# Mutating a minibinder against a GIY-YIG domain protein

How do you grip a surface that is greasy and charged at once? The site on this target, a GIY-YIG domain-containing protein from Bacteroidota, mixes aromatic and aliphatic side chains with lysines, arginines and acids. A binder has to cover the first kind without cutting the second off from water or a polar partner.

The target sequence: MFDELEKYKENGHFFFQKGDNLKNVSKNVPDKPGVYYFLRLRKGKIDLVYIGKSGTMMQNGLFRNQLLKNRLNNKQGGMKRQFFLDLKLADEEIDAVDIYWFVTHNEQHHDLPAFVEGILLQRYFEMYGELPEWNSGF

The starting 90-residue minibinder: MLLKVIKKLARITKKMEASGSNQESISLAKQLLQFLIENAGSGKSIEELIKEFFKRAKKENPEYFGDDDDDDDDDDDDDDVKYFLLLFNQ

Co-folded model of the target and the binder:
Amino acid sequence: MFDELEKYKENGHFFFQKGDNLKNVSKNVPDKPGVYYFLRLRKGKIDLVYIGKSGTMMQNGLFRNQLLKNRLNNKQGGMKRQFFLDLKLADEEIDAVDIYWFVTHNEQHHDLPAFVEGILLQRYFEMYGELPEWNSGF
Amino acid sequence: MLLKVIKKLARITKKMEASGSNQESISLAKQLLQFLIENAGSGKSIEELIKEFFKRAKKENPEYFGDDDDDDDDDDDDDDVKYFLLLFNQ
Repeated sequence: MFDELEKYKENGHFFFQKGDNLKNVSKNVPDKPGVYYFLRLRKGKIDLVYIGKSGTMMQNGLFRNQLLKNRLNNKQGGMKRQFFLDLKLADEEIDAVDIYWFVTHNEQHHDLPAFVEGILLQRYFEMYGELPEWNSGF
Repeated sequence: MLLKVIKKLARITKKMEASGSNQESISLAKQLLQFLIENAGSGKSIEELIKEFFKRAKKENPEYFGDDDDDDDDDDDDDDVKYFLLLFNQ
């Protein structure tokens, strides 16, 4: 989806469909700093609808916030992400959400998740003139 | 505005039941719907009601909502209840 992510070799994706338990389908996501995005698969169309990050580096060089696995299972829109996704799937009649994740800070790379997220949001805006549908702002 | 949200949530909840969504999510959607109906005359904003509902729901079922530490609530601009409300203004 993004050429800028091709260098991050520690990556993966998983599907979330109706009836899925988010913690279970995301069980293999490493708890490392990085970025993620959601693809909405609906009626034969694929749309990128959300870009997010996990891991805030503090002044001392340590990451404070939840990392990828835990962040994917936390909150969106002020509610548990499981509930948010279940509502969206039903409301928009979504067939699946395909969730891609990329570790941006490990042995091979030292890229801060917030910076990489900013690059992805900037590229999306350059292409479409707006932010992804499920992002509230930047 | 609150009546519009109640109507849309009712439709979403029926779709969740028909499609076999997660049962705890179906139960939570029904509880939210009932809460909004009961408080329609309260004078509180939709945002206040939704925040109040999830605060109570978290106290009643902390295992479902998981651990609530500062890292969980920090630095995600998409964690705003007002963004969820856009779902109901369409």

Every structure and outcome here comes from computer prediction, not measurement. Each trial adds mutations to the best design so far, called the reference, and is compared with it.

## D71->K and Y83->L

What do D71->K and Y83->L do to the interaction? They are predicted to tighten it, and this design becomes the reference.

In the binder's fourth helix, Y83 lies against target W134, N135 and S136. Leucine keeps W134 and reaches target Y50 and F84, an aromatic cluster that plausibly suits a compact hydrophobe. Loop position 71 gives up only glancing contacts. The pose also shifts, bringing binder L32 onto target F83, so neither mutation can take sole credit.

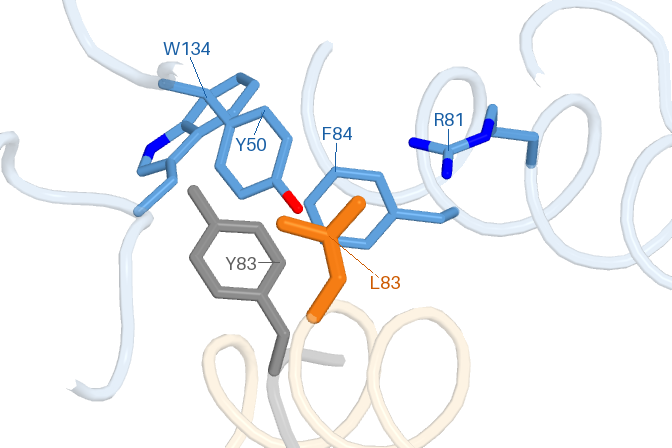
Y83->L near target Y50, F84 and W134, with the old binder overlaid on the new pose (old side chain gray, new orange, target blue). These views use one predicted model apiece and draw its polar contacts as dashes; the text counts only contacts that most of the models share.

## I12->V and F54->R

Do I12->V and F54->R affect binding? They seem to: predicted binding weakens.

Valine, in the first helix, keeps isoleucine's contacts with target L87 and D91. In the third helix, arginine abandons target K80 and F83 for G78 and a hydrogen bond to the G77 backbone. The pose shifts and binder L32 also leaves F83, so uncovering that ring may be the cost.

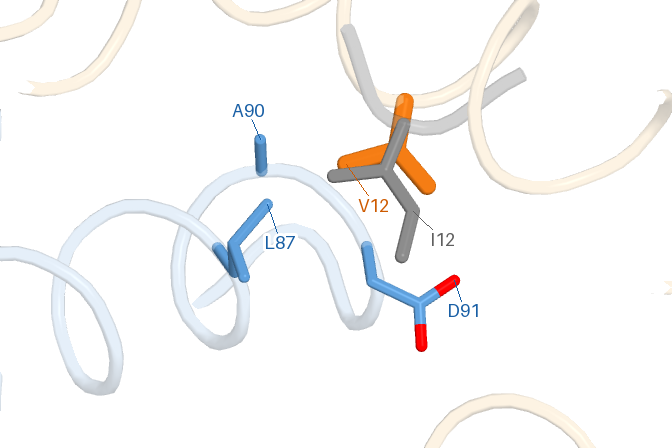
I12->V beside target L87, A90 and D91.

## E24->I and A40->E

What is the binding outcome of E24->I and A40->E? No meaningful shift is predicted, so the reference stays.

In the second helix, isoleucine rests against target M79, which glutamate only grazes. The match is chemically sensible but brings no evident gain. Loop position 40 has no lasting target contact either way.

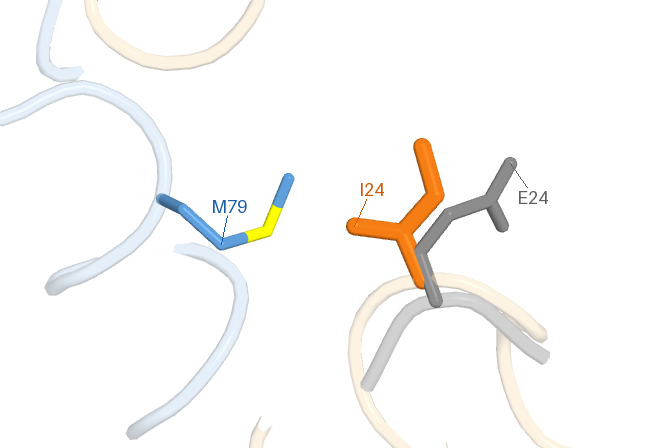
E24->I beside target M79.

## D67->P, D74->E and K82->R

Where does the variant with D67->P, D74->E and K82->R land relative to the reference? On par, by prediction.

Binder positions 67 and 74 hold no stable contact before or after, and either basic residue at 82 just brushes target S136. These side chains have little interface to alter.

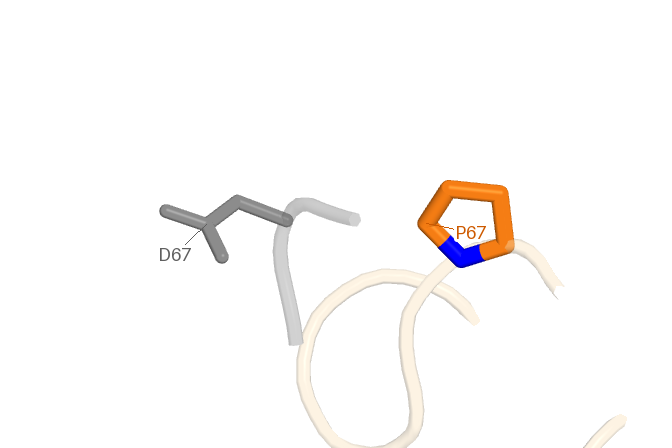
D67->P, with the old binder overlaid and no target residue close enough to draw.

## L9->M, R11->H and L87->I

Do L9->M, R11->H and L87->I improve on the reference? No, predicted binding is comparable.

Methionine leans more fully on target L87, while histidine drops R11's salt bridge to target D91. Isoleucine at binder position 87 still meets target F84, L87 and K88. The gain and loss may cancel, or both may be minor.

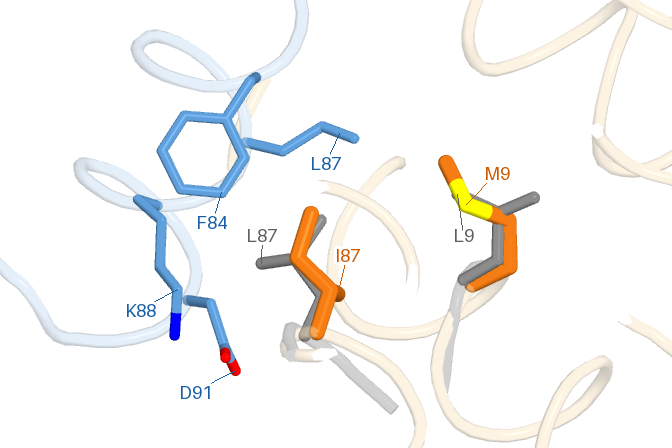
L87->I and L9->M near target F84, L87, K88 and D91.

## A29->E and L86->M

With A29->E and L86->M, would the complex be more or less stable? Much less stable, the prediction says.

Binder A29 sits against target F83. Glutamate ends up on target L87 instead, and in the shifted pose binder I12, L28 and L32 all lose hydrophobic contacts. Methionine at 86 also loses leucine's hold on target W134. A charge amid nonpolar packing is a likely culprit, though it is not tested alone.

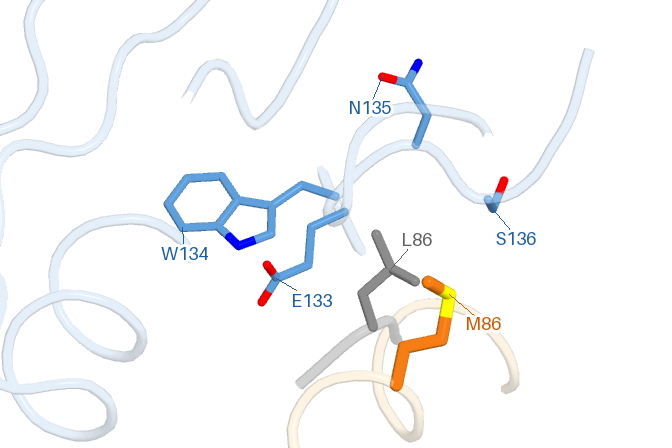
L86->M near target E133, W134, N135 and S136.

## D67->A and D70->S

What do D67->A and D70->S do to the interaction? Nothing notable; it is predicted to hold.

Alanine skims target Q76, and serine loses aspartate's faint touch on target K75. Neither of these loop acids appears to anchor the binder.

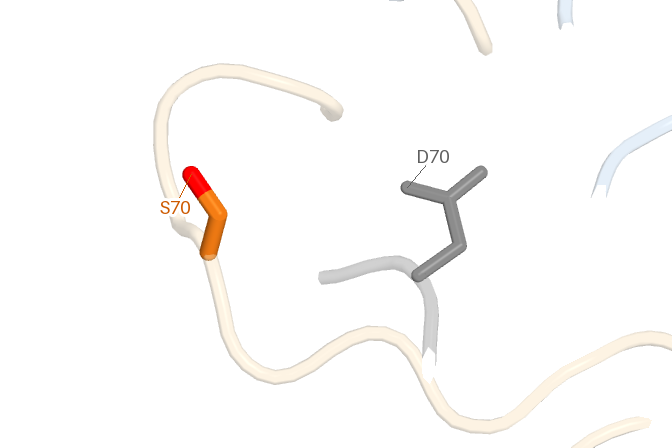
D70->S, with the old binder overlaid and no target residue in drawing range.

## K8->R and I12->Q

Do K8->R and I12->Q change how the binder binds? Apparently so: modelled binding weakens.

Arginine preserves the salt bridge to target D91, and glutamine still touches target L87 and D91, so the contacts alone do not explain the drop. A polar amide may simply be a poorer neighbor for leucine than isoleucine is.

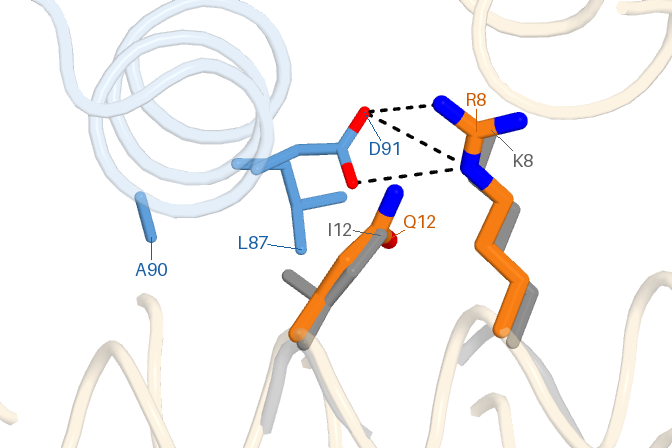
I12->Q and K8->R beside target L87, A90 and D91.

## L9->A, D68->P and D75->L

What comes of L9->A, D68->P and D75->L? A reduction in predicted binding.

These binder positions lose light contacts with target L87, K75 and N65, respectively. The larger change is a shifted pose, in which binder L28 leaves target M79, L32 leaves F83 and F54 leaves K80. New contacts elsewhere apparently fail to compensate.

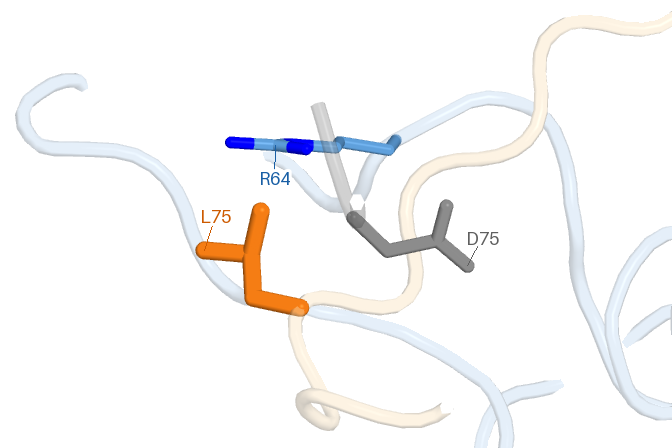
D75->L near target R64, with the old binder overlaid.

## I12->S and L86->A

Where do I12->S and L86->A put the design? Below the reference in predicted binding.

Serine still touches target L87 and forms a hydrogen bond with D91. Alanine keeps target W134, loses S136 and makes a backbone hydrogen bond to K88. Both side chains shrink, and the new bonds may not repay the lost nonpolar surface.

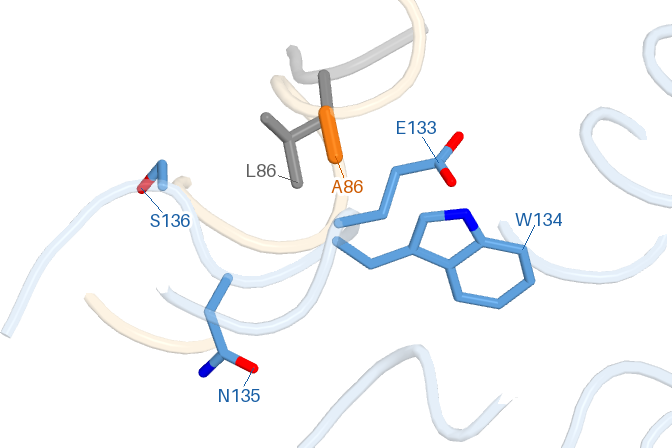
L86->A near target E133, W134, N135 and S136.

## S19->E, F65->Y and D67->H

Is binding better with S19->E, F65->Y and D67->H? No, it is predicted to match the reference.

Glutamate rests on target K18 in place of serine's backbone hydrogen bond. Tyrosine covers target M79 as phenylalanine does, and position 67 stays unengaged. Binder D80 loses its salt bridge to target R81 with no evident net penalty.

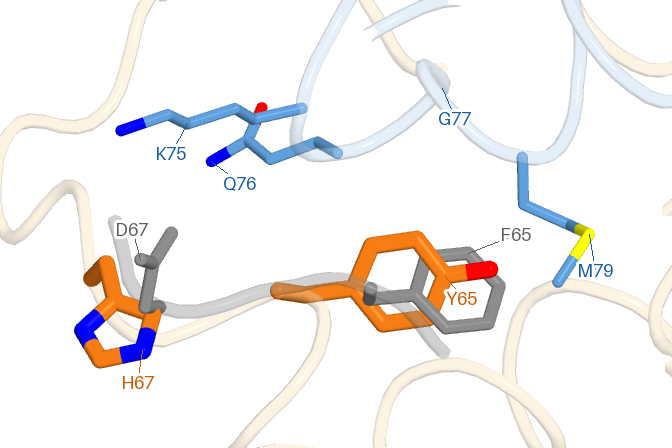
F65->Y and D67->H near target K75, Q76, G77 and M79, with the old binder overlaid.

## K15->H, D80->E and L83->E

Would K15->H, D80->E and L83->E make the complex more or less stable? Less stable, as modelled.

Histidine keeps lysine's contact with target A90, and the acid at 80 switches its salt bridge from target R81 to K80. Glutamate at 83 hardly reaches target Y50, F84 and W134. That looks the likeliest cause, since a carboxylate is costly to bury among aromatic rings.

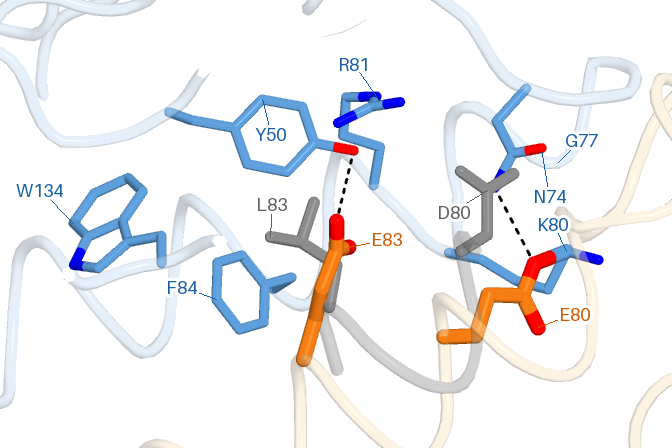
L83->E and D80->E near target Y50, K80, R81, F84 and W134.

## D67->P, K82->R and F84->L

How do D67->P, K82->R and F84->L alter the interaction? It is expected to hold about steady.

Binder positions 67 and 82 remain peripheral, as in the earlier trial with these two mutations. Leucine at 84 loses target L87 but keeps target F83 and F84, suggesting that this position does not require a ring.

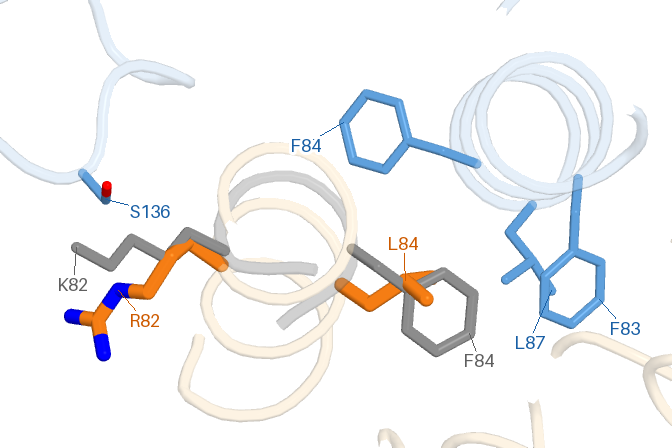
F84->L and K82->R near target F83, F84, L87 and S136.

## L28->M, L83->F and L87->V

Do L28->M, L83->F and L87->V affect binding? They don't appear to, by prediction.

Methionine retains target M79 and F83. Phenylalanine keeps target F84 but trades Y50 and W134 for K75 and K88, while the shorter valine touches only K88. The pose shifts, and new contacts, including binder F54 on target M79, may offset those lost.

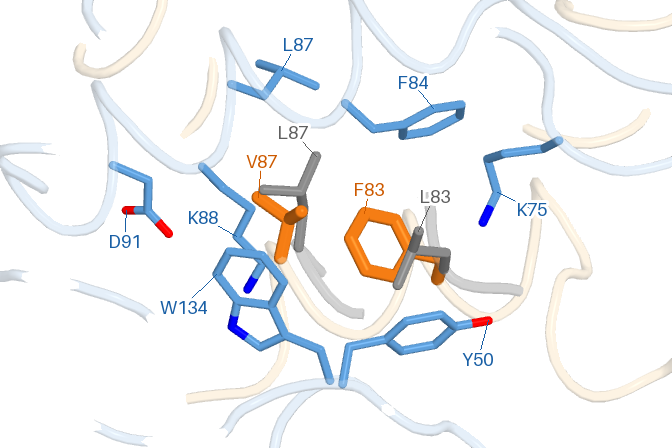
L83->F and L87->V near target Y50, K75, F84, L87, K88 and W134.

## D73->S, D79->E and L86->N

What is the outcome of D73->S, D79->E and L86->N? An improvement in predicted binding, and all three enter the new reference.

In the fourth helix, the longer acid at 79 keeps its salt bridge to target R71 and adds hydrogen bonds to Y36 and Y50. Asparagine stays on target W134 while hydrogen bonding to K88 and the E133 backbone. Serine at 73 merely grazes target N65. Adding polar bonds while keeping the main contacts plausibly explains the gain, though no mutation is isolated.

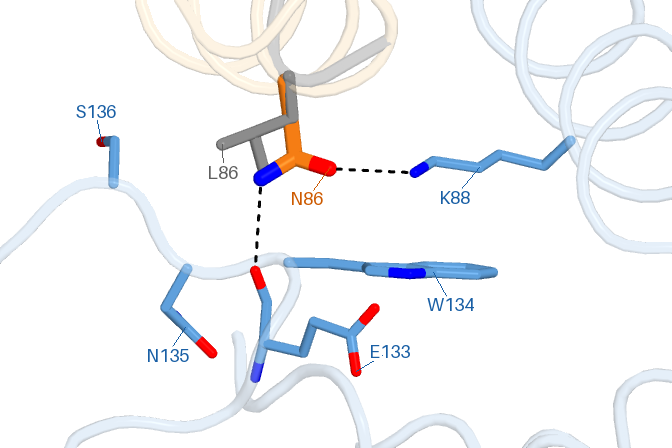
L86->N near target K88, E133, W134, N135 and S136.

## L9->F, I12->M and S25->P

Where does the design with L9->F, I12->M and S25->P land? Far below the reference, with no reliable pose predicted.

Its new contacts therefore cannot be read. In the reference, binder S25 sits on target F83 and hydrogen bonds to D86. Proline lacks that hydroxyl and can disrupt a helix, while the changes at 9 and 12 could crowd target L87. Any of them might be responsible.

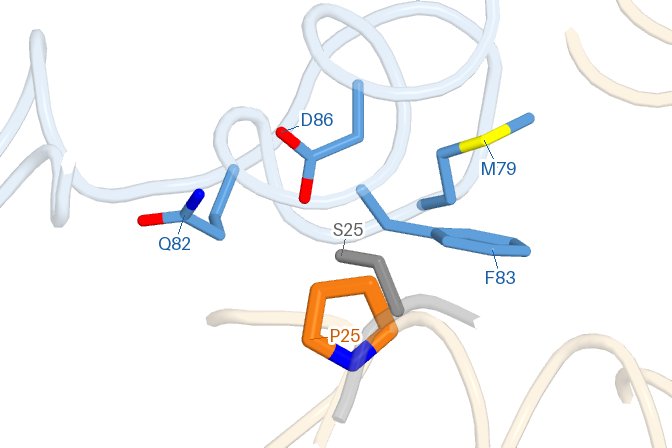
S25->P near target M79, Q82, F83 and D86.

## S19->E and D72->E

Do S19->E and D72->E improve binding over the reference? No, the prediction puts them level, and neither is kept.

Glutamate at 19 still lies against target K18 but lacks the backbone hydrogen bond. Loop position 72 loses its contact and backbone hydrogen bond with target R64. Both attachments appear dispensable.

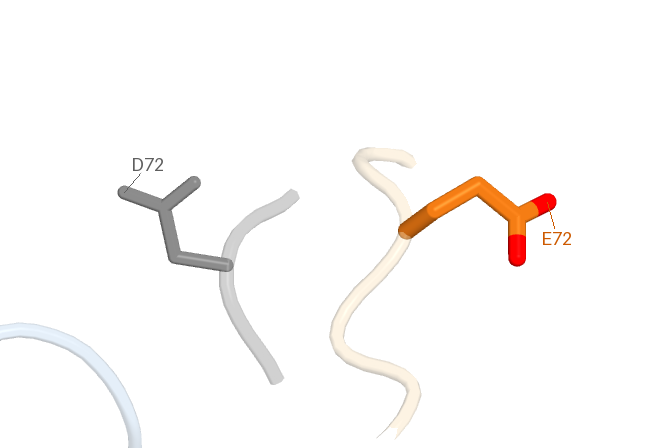
D72->E, with the old binder overlaid and no target residue near enough to show.

## What this target wants

The best design carries D71->K, D73->S, D79->E, Y83->L and L86->N. It is predicted to bind far better than the start, with a confidently modelled interface.

Its sequence: MLLKVIKKLARITKKMEASGSNQESISLAKQLLQFLIENAGSGKSIEELIKEFFKRAKKENPEYFGDDDDKDSDDDDDEDVKLFLNLFNQ

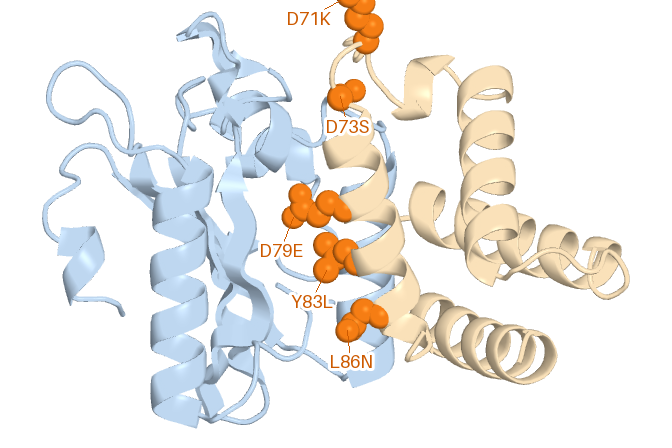
The final complex, with the target pale blue, the binder pale orange and the mutated side chains as orange spheres.

The predictions favor nonpolar cover for target M79, F83, F84 and L87, supplied by binder I12, L28, A29, L32, F54, F84 and L87, with S25 hydrogen bonding to target D86. Similar hydrophobes seem tolerated at binder positions 28, 84 and 87. Every variant replacing I12 fares worse, although each has other mutations too. Binder position 83 seems to want a hydrophobe, with leucine fitting among target Y50, F84 and W134.

Around that core, the predictions favor matched polar partners. Binder K8 and K15 pair with target D91 and E93, while binder D75, D76, D77, E79 and D80 serve target R64, R71, K80 and R81. E79 also reaches target Y36 and Y50, and N86 links target K88 with the E133 backbone.

Judging from these combined mutations, the changes to avoid are charges at binder positions 29, 54 and 83, and probably proline at 25. Positions 40, 67, 70, 74 and 82 appear to offer little to gain or lose.